Researcher: What surface does this 72-residue minibinder cover on its target, the LexA repressor DNA-binding domain-containing protein from Bacillus sp. FJAT-26390?

The target sequence: MDVIKRQDQILDFITSFISSNQHPPTVQQITDAVGLQSKSTTHGHLVRLKEKGILDWDYGDARTLRLVEDQVSE

The starting binder: QAAESPLERAARYRRILERNAEKFFGYIERERRRAAERGASPEALREIDEEEAMYRRFRRRVERLIEREEAS

The two are predicted to dock like this:
């Protein structure tokens, strides 16, 4: 499956997950849902999406994955 | 008091989507400029177009999410 189609699948899952749960999924949940073999592979895709300005997260913790600048402040 | 209303959530997503669009279209325009400077192959140009198409599909998904929140 090509890289762009894989990234599209990841974004579709993230969007659907946030819609249903009102918080982002973990990297493991993404990995399982899109059928990637490892969190490392999934993280590589997430980094590319971050470079494009589509996703963001707190430094050093991909588990805080979010749509760009969607952190809740309270 | 972590709870956010659907309208508040929709407004936040709209602001995110605006920031996201600014960053992405900045990125894609830089990719197109670099491709033009290096005389990129038709395959490389098609990949850039596919990236933009992927982004626009993602954008439509987020827009639908926003609309659902506004309707709740």
């Amino acid at each position: 499956m090509d890289v762009i189609k894989r990234q599209d699948q990841i974004l579709d899952f993230i969007t659907s997950f946030i819609s249903s749960n009102q918080h982002p999924p973990t990297v493991q949940q993404i990995t399982d849902a899109v059928g990637l073999q490892s969190k490392s592979t999934t993280h590589g895709h997430l980094v590319r999406l971050k470079e494009k300005g589509i996703l963001d997260w707190d430094y050093g913790d991909a588990r805080t994955l979010r749509l760009v600048e969607d952190q809740v402040s309270e | 008091q972590a709870a956010e209303s659907p309208l508040e959530r929709a407004a936040r997503y709209r602001r995110i989507l605006e920031r996201n669009a600014e960053k992405f279209f900045g990125y894609i325009e830089r990719e197109r400029r670099r491709a033009a400077e290096r005389g990129a192959s038709p395959e490389a140009l098609r990949e850039i177009d596919e990236e933009e198409a992927m982004y626009r599909r993602f954008r439509r998904r987020v827009e639908r999410l926003i609309e659902r929140e506004e309707a709740s």

Modeller: It covers one face of the target's first helix and the neighbouring patch around Lys52, Ile54 and Leu67. The binder's first helix lies mainly against that patch, while its second follows the target helix from Ile4 to Ser19. All the complexes here are computed models, and the outcomes are predictions rather than measurements. Each candidate is compared with the template, the best design so far.

Researcher: Suppose I claim that changing binder Tyr55 to Lys makes a better binder. Do you agree?

Modeller: I disagree; predicted binding is far worse. Tyr55 rests against target Ile54, and with lysine the binder has no reliable modelled placement. A charged, flexible chain is probably a poor substitute for a ring beside that hydrophobic residue.

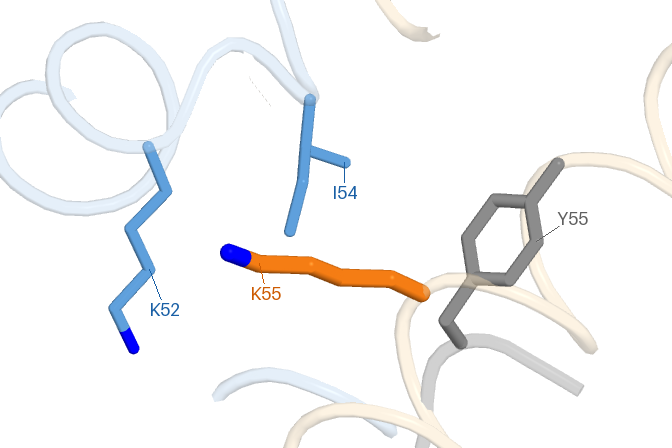
Binder Tyr55 to Lys near target Lys52 and Ile54, with the old side chain gray, the new one orange and target residues blue. In every panel, a dashed line is a polar contact in that particular model; the text counts only contacts that most of the models share.

Researcher: Is Met54 to Asp, in the binder's second helix, good or bad for binding?

Modeller: Very bad, by prediction. Methionine lies along target Ile4, Gln7 and Asp8, whereas the aspartate candidate yields no trustworthy arrangement. It plausibly loses nonpolar contact while bringing a negative charge near Asp8.

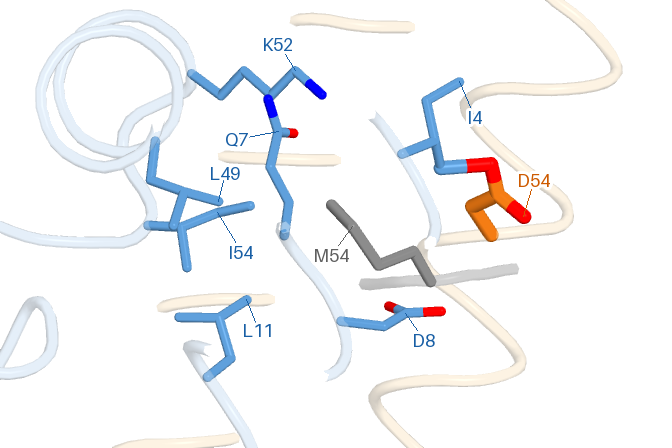
Binder Met54 to Asp, with target residues including Ile4, Gln7 and Asp8.

Researcher: Is binding enhanced by changing binder Lys23 to Arg together with Leu65 to Met?

Modeller: Yes, it is predicted to be enhanced, and this candidate becomes the template. Arg23 keeps lysine's contact with target Gly53 and adds Val68. Met65 keeps leucine's contact with target Ser19 and adds Thr15. Binder Arg19 also forms a salt bridge with target Asp70. Longer reach may help at both positions, but neither change can take the credit alone.

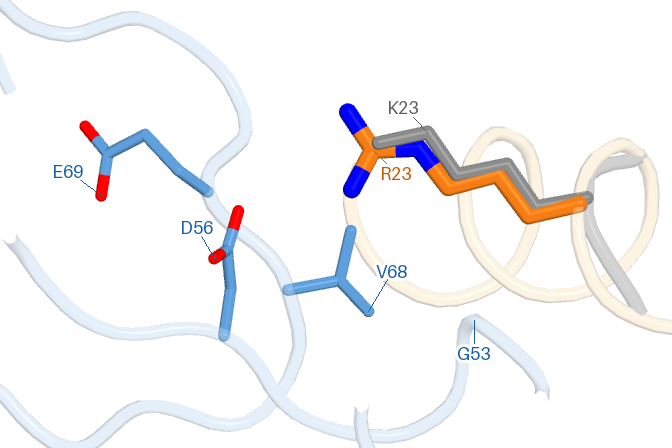
Binder Lys23 to Arg, with target Gly53, Asp56, Val68 and Glu69.

Researcher: Tell me whether binder Met65 to Tyr affects binding.

Modeller: It seems to: predicted binding weakens sharply. Tyrosine still meets target Ser19 but loses Thr15, although binder Tyr13 gains contact with target Leu67. A rigid ring may follow the target helix less well than flexible methionine.

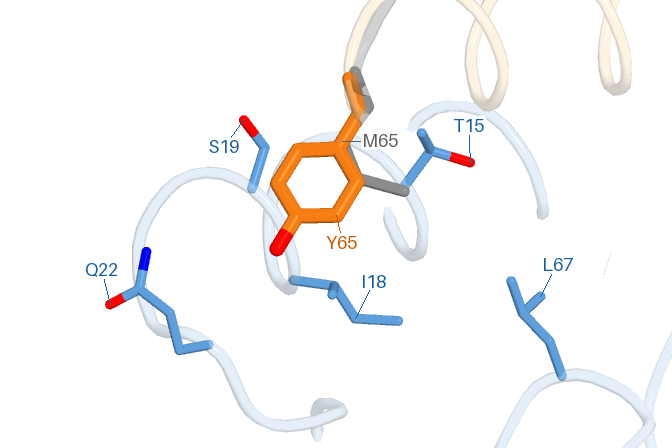
Binder Met65 to Tyr, with target residues including Thr15, Ile18 and Ser19.

Researcher: Would you agree that binder Arg61 to Lys improves on the template?

Modeller: No; it is expected to bind far worse. Arginine forms salt bridges with target Asp8 and Asp12. Lysine keeps Asp12 and picks up target Thr15 and a hydrogen bond to Ser16, but lets go of Asp8. Arginine's broad charged tip seems better able to span the aspartates.

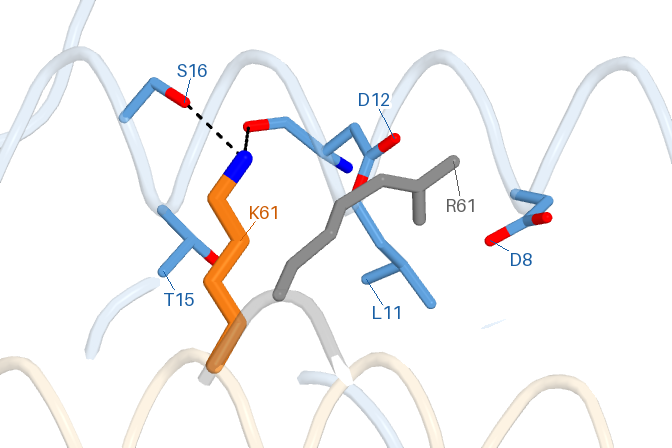
Binder Arg61 to Lys, with target residues including Asp8, Asp12 and Ser16.

Researcher: Good or bad for binding: Arg68 to Lys, near the end of the binder's second helix?

Modeller: Good, in the predictions, so it joins the template. Arginine's hydrogen bond to target Ser19 gives way to a glancing contact. Elsewhere, binder Arg12 and Arg19 gain contact with target Glu69, and binder Phe58 with target Thr15, while binder Asn20 loses its hydrogen bond to the backbone of target Gly53. The benefit may come from this resettling, since the local contact doesn't explain it.

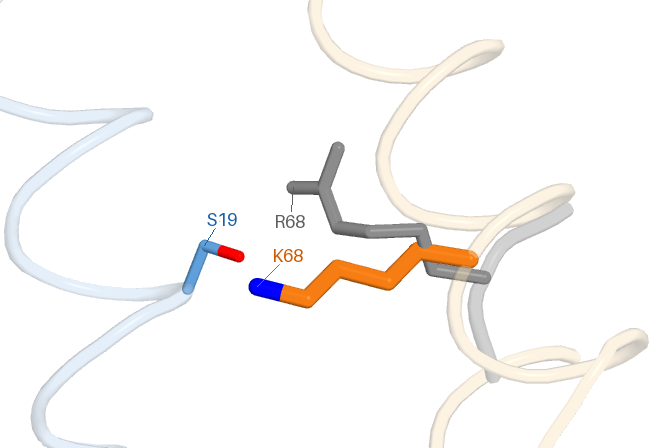
Binder Arg68 to Lys, with target Ser19.

Researcher: Does Gly26 to Ala, in the binder's first helix, enhance binding?

Modeller: No, computed binding is essentially unaltered, and the template keeps glycine. Neither residue makes lasting contact with the target. Alanine generally favors helices, but that brings no evident benefit here.

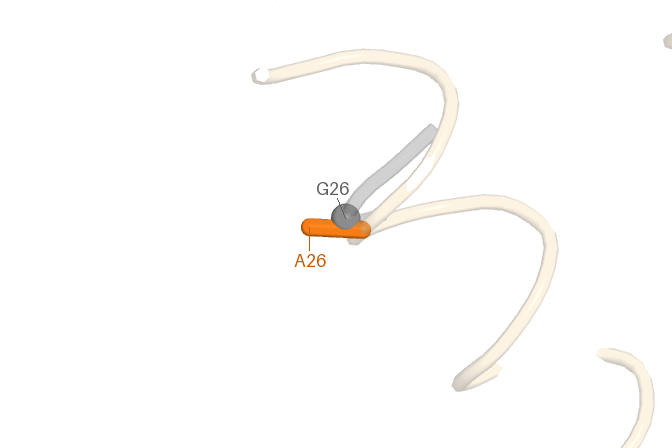
Binder Gly26 to Ala, with no target residue close enough to be drawn.

Researcher: Does binder Glu69 to Arg have any effect?

Modeller: It appears to: modelled binding becomes much weaker. Glutamate only grazes target Gln22, while arginine hydrogen-bonds to it and to the backbone of target Ile18. However, binder Arg12, Ile16 and Arg23 lose their respective contacts with target Glu69, Leu67 and Val68. The new bonds may come at the cost of displacing the binder's first helix.

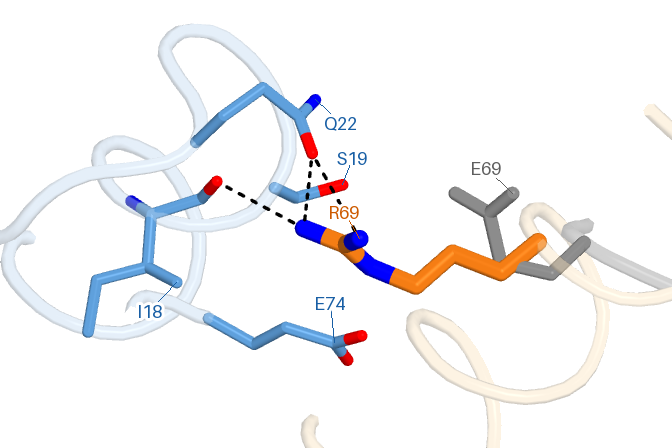
Binder Glu69 to Arg, with target Ile18, Ser19, Gln22 and Glu74.

Researcher: My claim is that binder Met65 to Ala beats the template. Agree or disagree?

Modeller: Disagree; the prediction is far worse. Alanine is apparently too short to keep methionine's contacts with target Thr15 and Ser19. Binder Asn20 regains its bond to target Gly53, but binder Phe58 loses target Thr15, and binder Arg12 and Arg19 lose target Glu69.

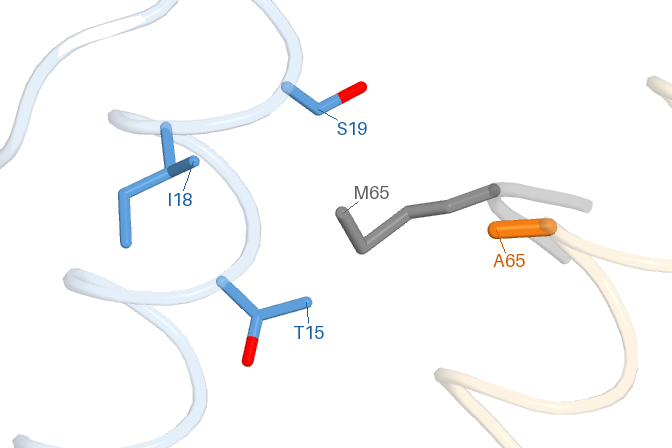
Binder Met65 to Ala, with target Thr15, Ile18 and Ser19.

Researcher: Are binder Tyr27 to Lys and Tyr55 to Trp, made together, good or bad?

Modeller: Bad, with a large predicted loss. Tyr27 lies against target Lys52, whereas Lys27 finds no stable partner. Trp55 keeps the contact with target Ile54 and adds Lys52, while binder Arg23 loses target Gly53 and binder Glu51 loses target Ile4. Repulsion between the lysines or tryptophan's bulk could be responsible; the pair doesn't tell us which.

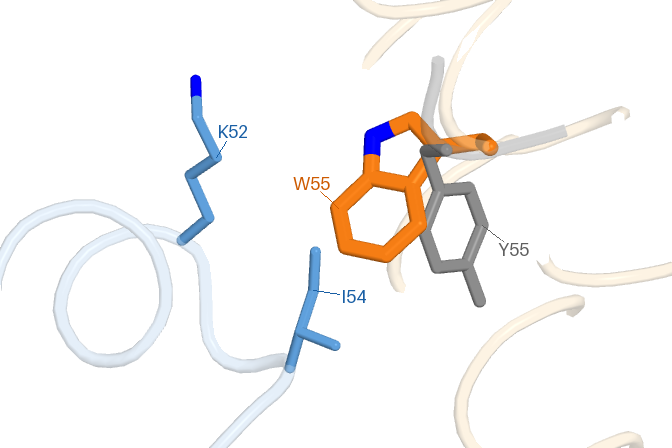
Binder Tyr55 to Trp, with target Lys52 and Ile54.

Researcher: Is binding enhanced by Arg9 to Ala, early in the binder's first helix?

Modeller: No, predicted binding is diminished. Arginine brushes target Gln22, and alanine makes no persistent contact. A long polar side chain may be useful at this edge, though so faint a contact hardly explains the loss.

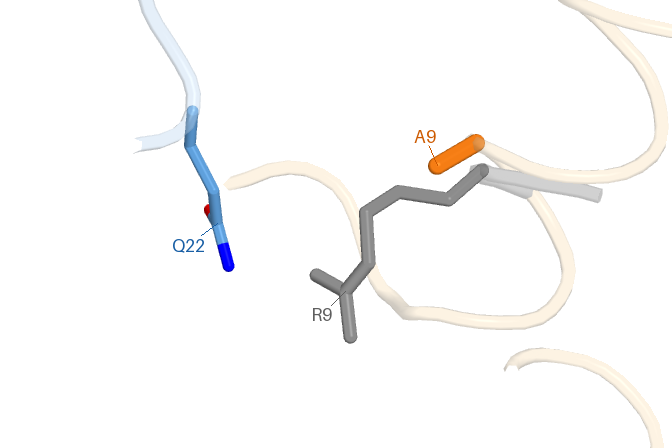
Binder Arg9 to Ala, with target Gln22.

Researcher: Tell me whether binder Met65 to Asn makes a difference.

Modeller: It seems to: expected binding falls steeply. Asparagine only skims target Thr15 and Ser19, where methionine sits snugly. Binder Asn20 gains a hydrogen bond to the backbone of target Ile54, but binder Arg12 and Arg19 lose target Glu69. Taken with tyrosine and alanine, this suggests that position 65 needs a long, pliable, nonpolar chain.

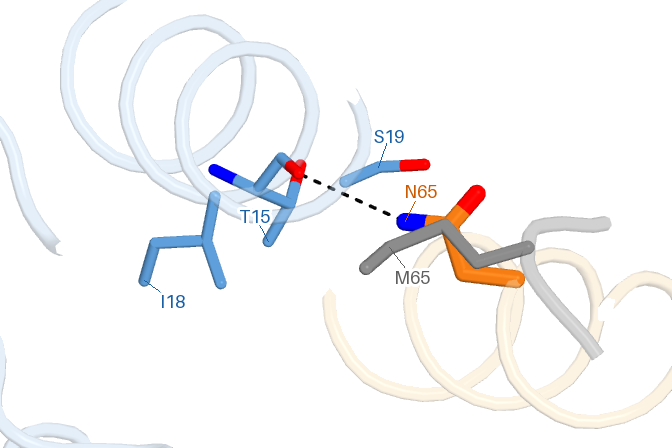
Binder Met65 to Asn, with target Thr15, Ile18 and Ser19.

Researcher: Say I claim that Asn20 to Ser, in the binder's first helix, gives a better binder. Do you agree?

Modeller: I agree; it is predicted to bind better and becomes the template. Asparagine rests against target Val68, while serine only lightly meets Val68 and Gly53. Meanwhile, binder Met54 gains target Leu11, and binder Met65 gains target Ile18. The smaller residue may let those hydrophobic surfaces settle together.

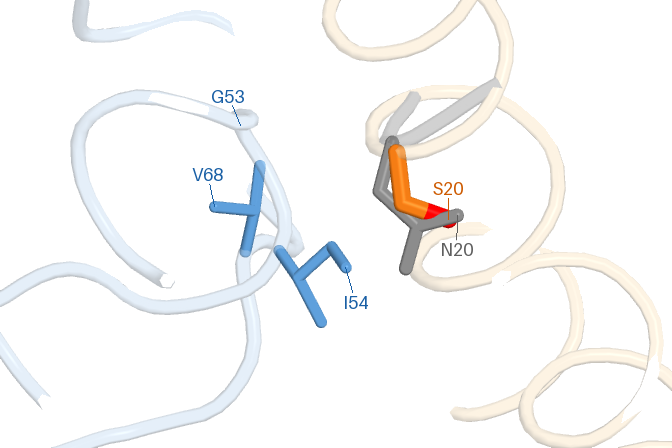
Binder Asn20 to Ser, with target Gly53, Ile54 and Val68.

Researcher: Good or bad: binder Tyr13 to Asn?

Modeller: Bad, and by a wide margin in the models. Tyrosine grazes target Ile18, Ser19 and Gln22, and asparagine keeps none of these contacts. Binder Ser20 gains a hydrogen bond to the backbone of target Gly53, but binder Arg9 loses target Gln22, and binder Arg19 loses target Val68 and Glu69. The ring may help seat this helix.

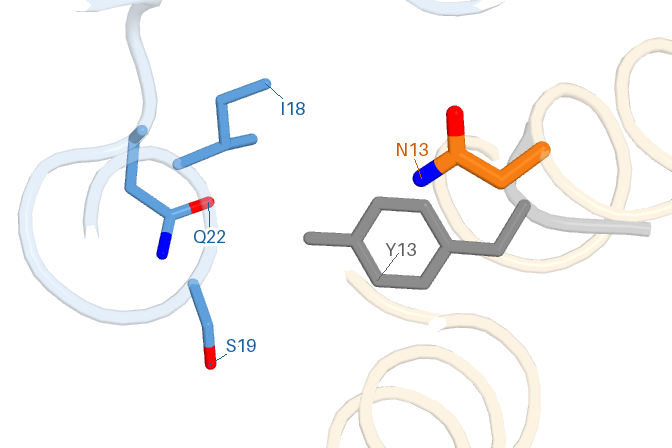
Binder Tyr13 to Asn, with target Ile18, Ser19 and Gln22.

Researcher: Does Glu51 to Ser, in the binder's second helix, enhance binding?

Modeller: No, the prediction is about level, so glutamate stays. It touches target Ile4 and forms a salt bridge with target Lys52, whereas serine just hydrogen-bonds to Lys52. A neutral polar partner appears sufficient there.

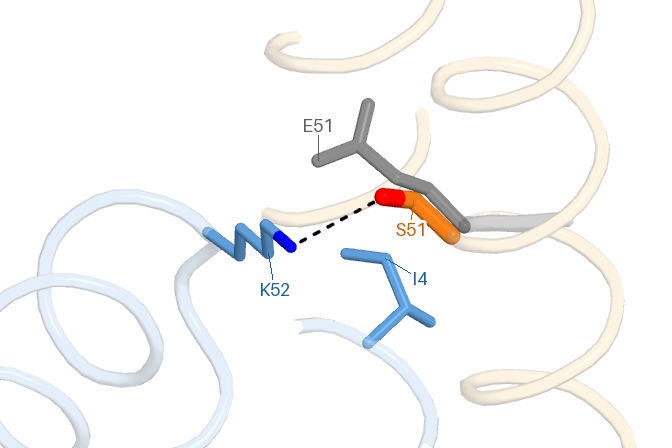
Binder Glu51 to Ser, with target Ile4 and Lys52.

Researcher: Does binder Phe58 to Tyr affect binding?

Modeller: It doesn't appear to in the predictions, and the template keeps phenylalanine. Both rings nestle among target Leu11, Thr15, Ile54 and Leu67. This largely hydrophobic site seems to accommodate the hydroxyl without rewarding it.

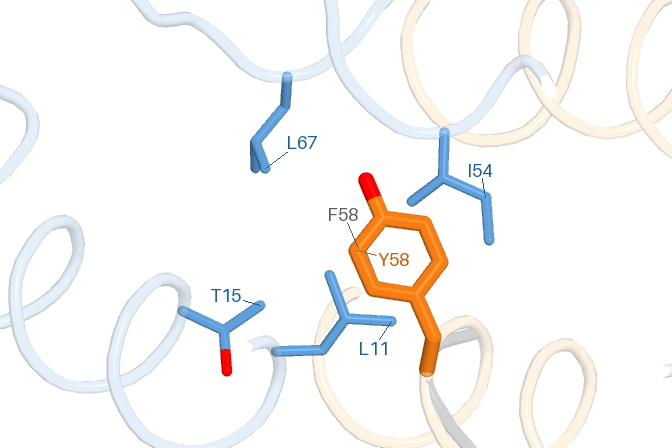
Binder Phe58 to Tyr, with target Leu11, Thr15, Ile54 and Leu67.

Researcher: I claim that binder Tyr13 to Phe is an improvement. Agree or disagree?

Modeller: Disagree; computed binding is about equal, so tyrosine remains. Phenylalanine trades tyrosine's light contacts for a firmer one with target Ile18, and binder Lys68 gains a hydrogen bond to target Ser19. Set beside asparagine, this suggests the ring matters more than its hydroxyl.

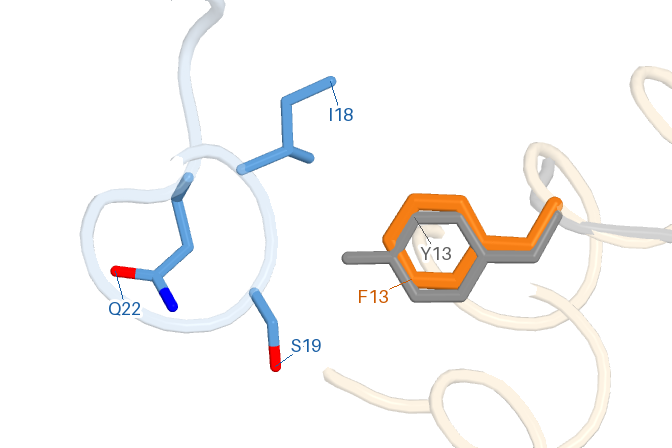
Binder Tyr13 to Phe, with target Ile18, Ser19 and Gln22.

Researcher: Is binder Ile16 to Val good or bad for binding?

Modeller: Neither, by prediction, and isoleucine stays. Both residues contact target Leu67 and Glu69, so the shorter branched chain seems adequate. Binder Lys68 again gains a hydrogen bond to target Ser19, without evident benefit.

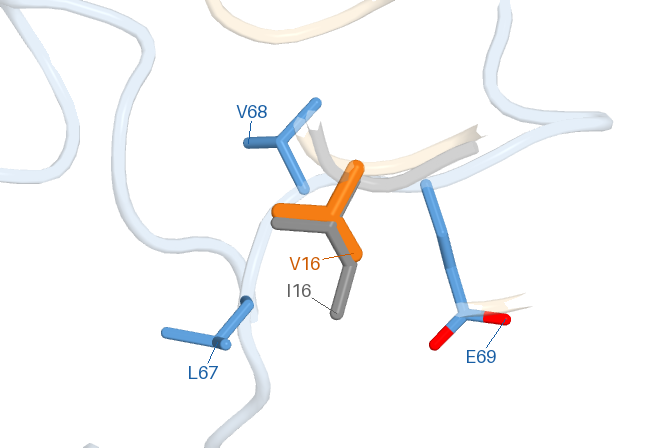
Binder Ile16 to Val, with target Leu67, Val68 and Glu69.

Researcher: Which design comes out best overall?

Modeller: The template carrying Asn20 to Ser, Lys23 to Arg, Leu65 to Met and Arg68 to Lys. It is predicted to bind far better than the start, with a confidently modelled interface.

Its sequence: QAAESPLERAARYRRILERSAERFFGYIERERRRAAERGASPEALREIDEEEAMYRRFRRRVERMIEKEEAS

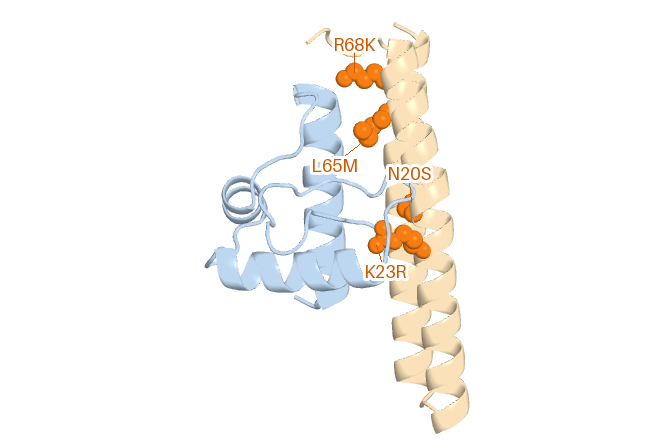
The final complex, with the target pale blue, the binder pale orange and side chains that differ from the start as orange spheres.

Researcher: What does this target want from a binder?

Modeller: The predictions favor a largely nonpolar centre. That means binder Met54 against target Ile4, Leu11 and Leu49, Tyr55 against target Ile54, and Phe or Tyr at binder position 58 between target Leu11 and Leu67. They also favor flexible Met65 along target Thr15, Ile18 and Ser19, with an aromatic ring at binder position 13 and Ile or Val at 16. Binder Phe24 and Tyr27 cover target Lys52, though neither is tested alone.

Around that centre, the models favor arginine at binder position 61, which joins binder Arg57 in pairing with the target's acidic helix face. They prefer keeping binder Arg9, with small serine at position 20 and lysine at 68. Binder Arg23 bridges to target Asp56 in the final model, although its separate contribution is unknown.

The predictions argue against Asp at binder position 54, Lys at 55 or 61, Asn at 13, Arg at 69, and short or aromatic residues at 65. An added hydrogen bond is no guarantee of stronger predicted binding, particularly when contacts elsewhere are lost.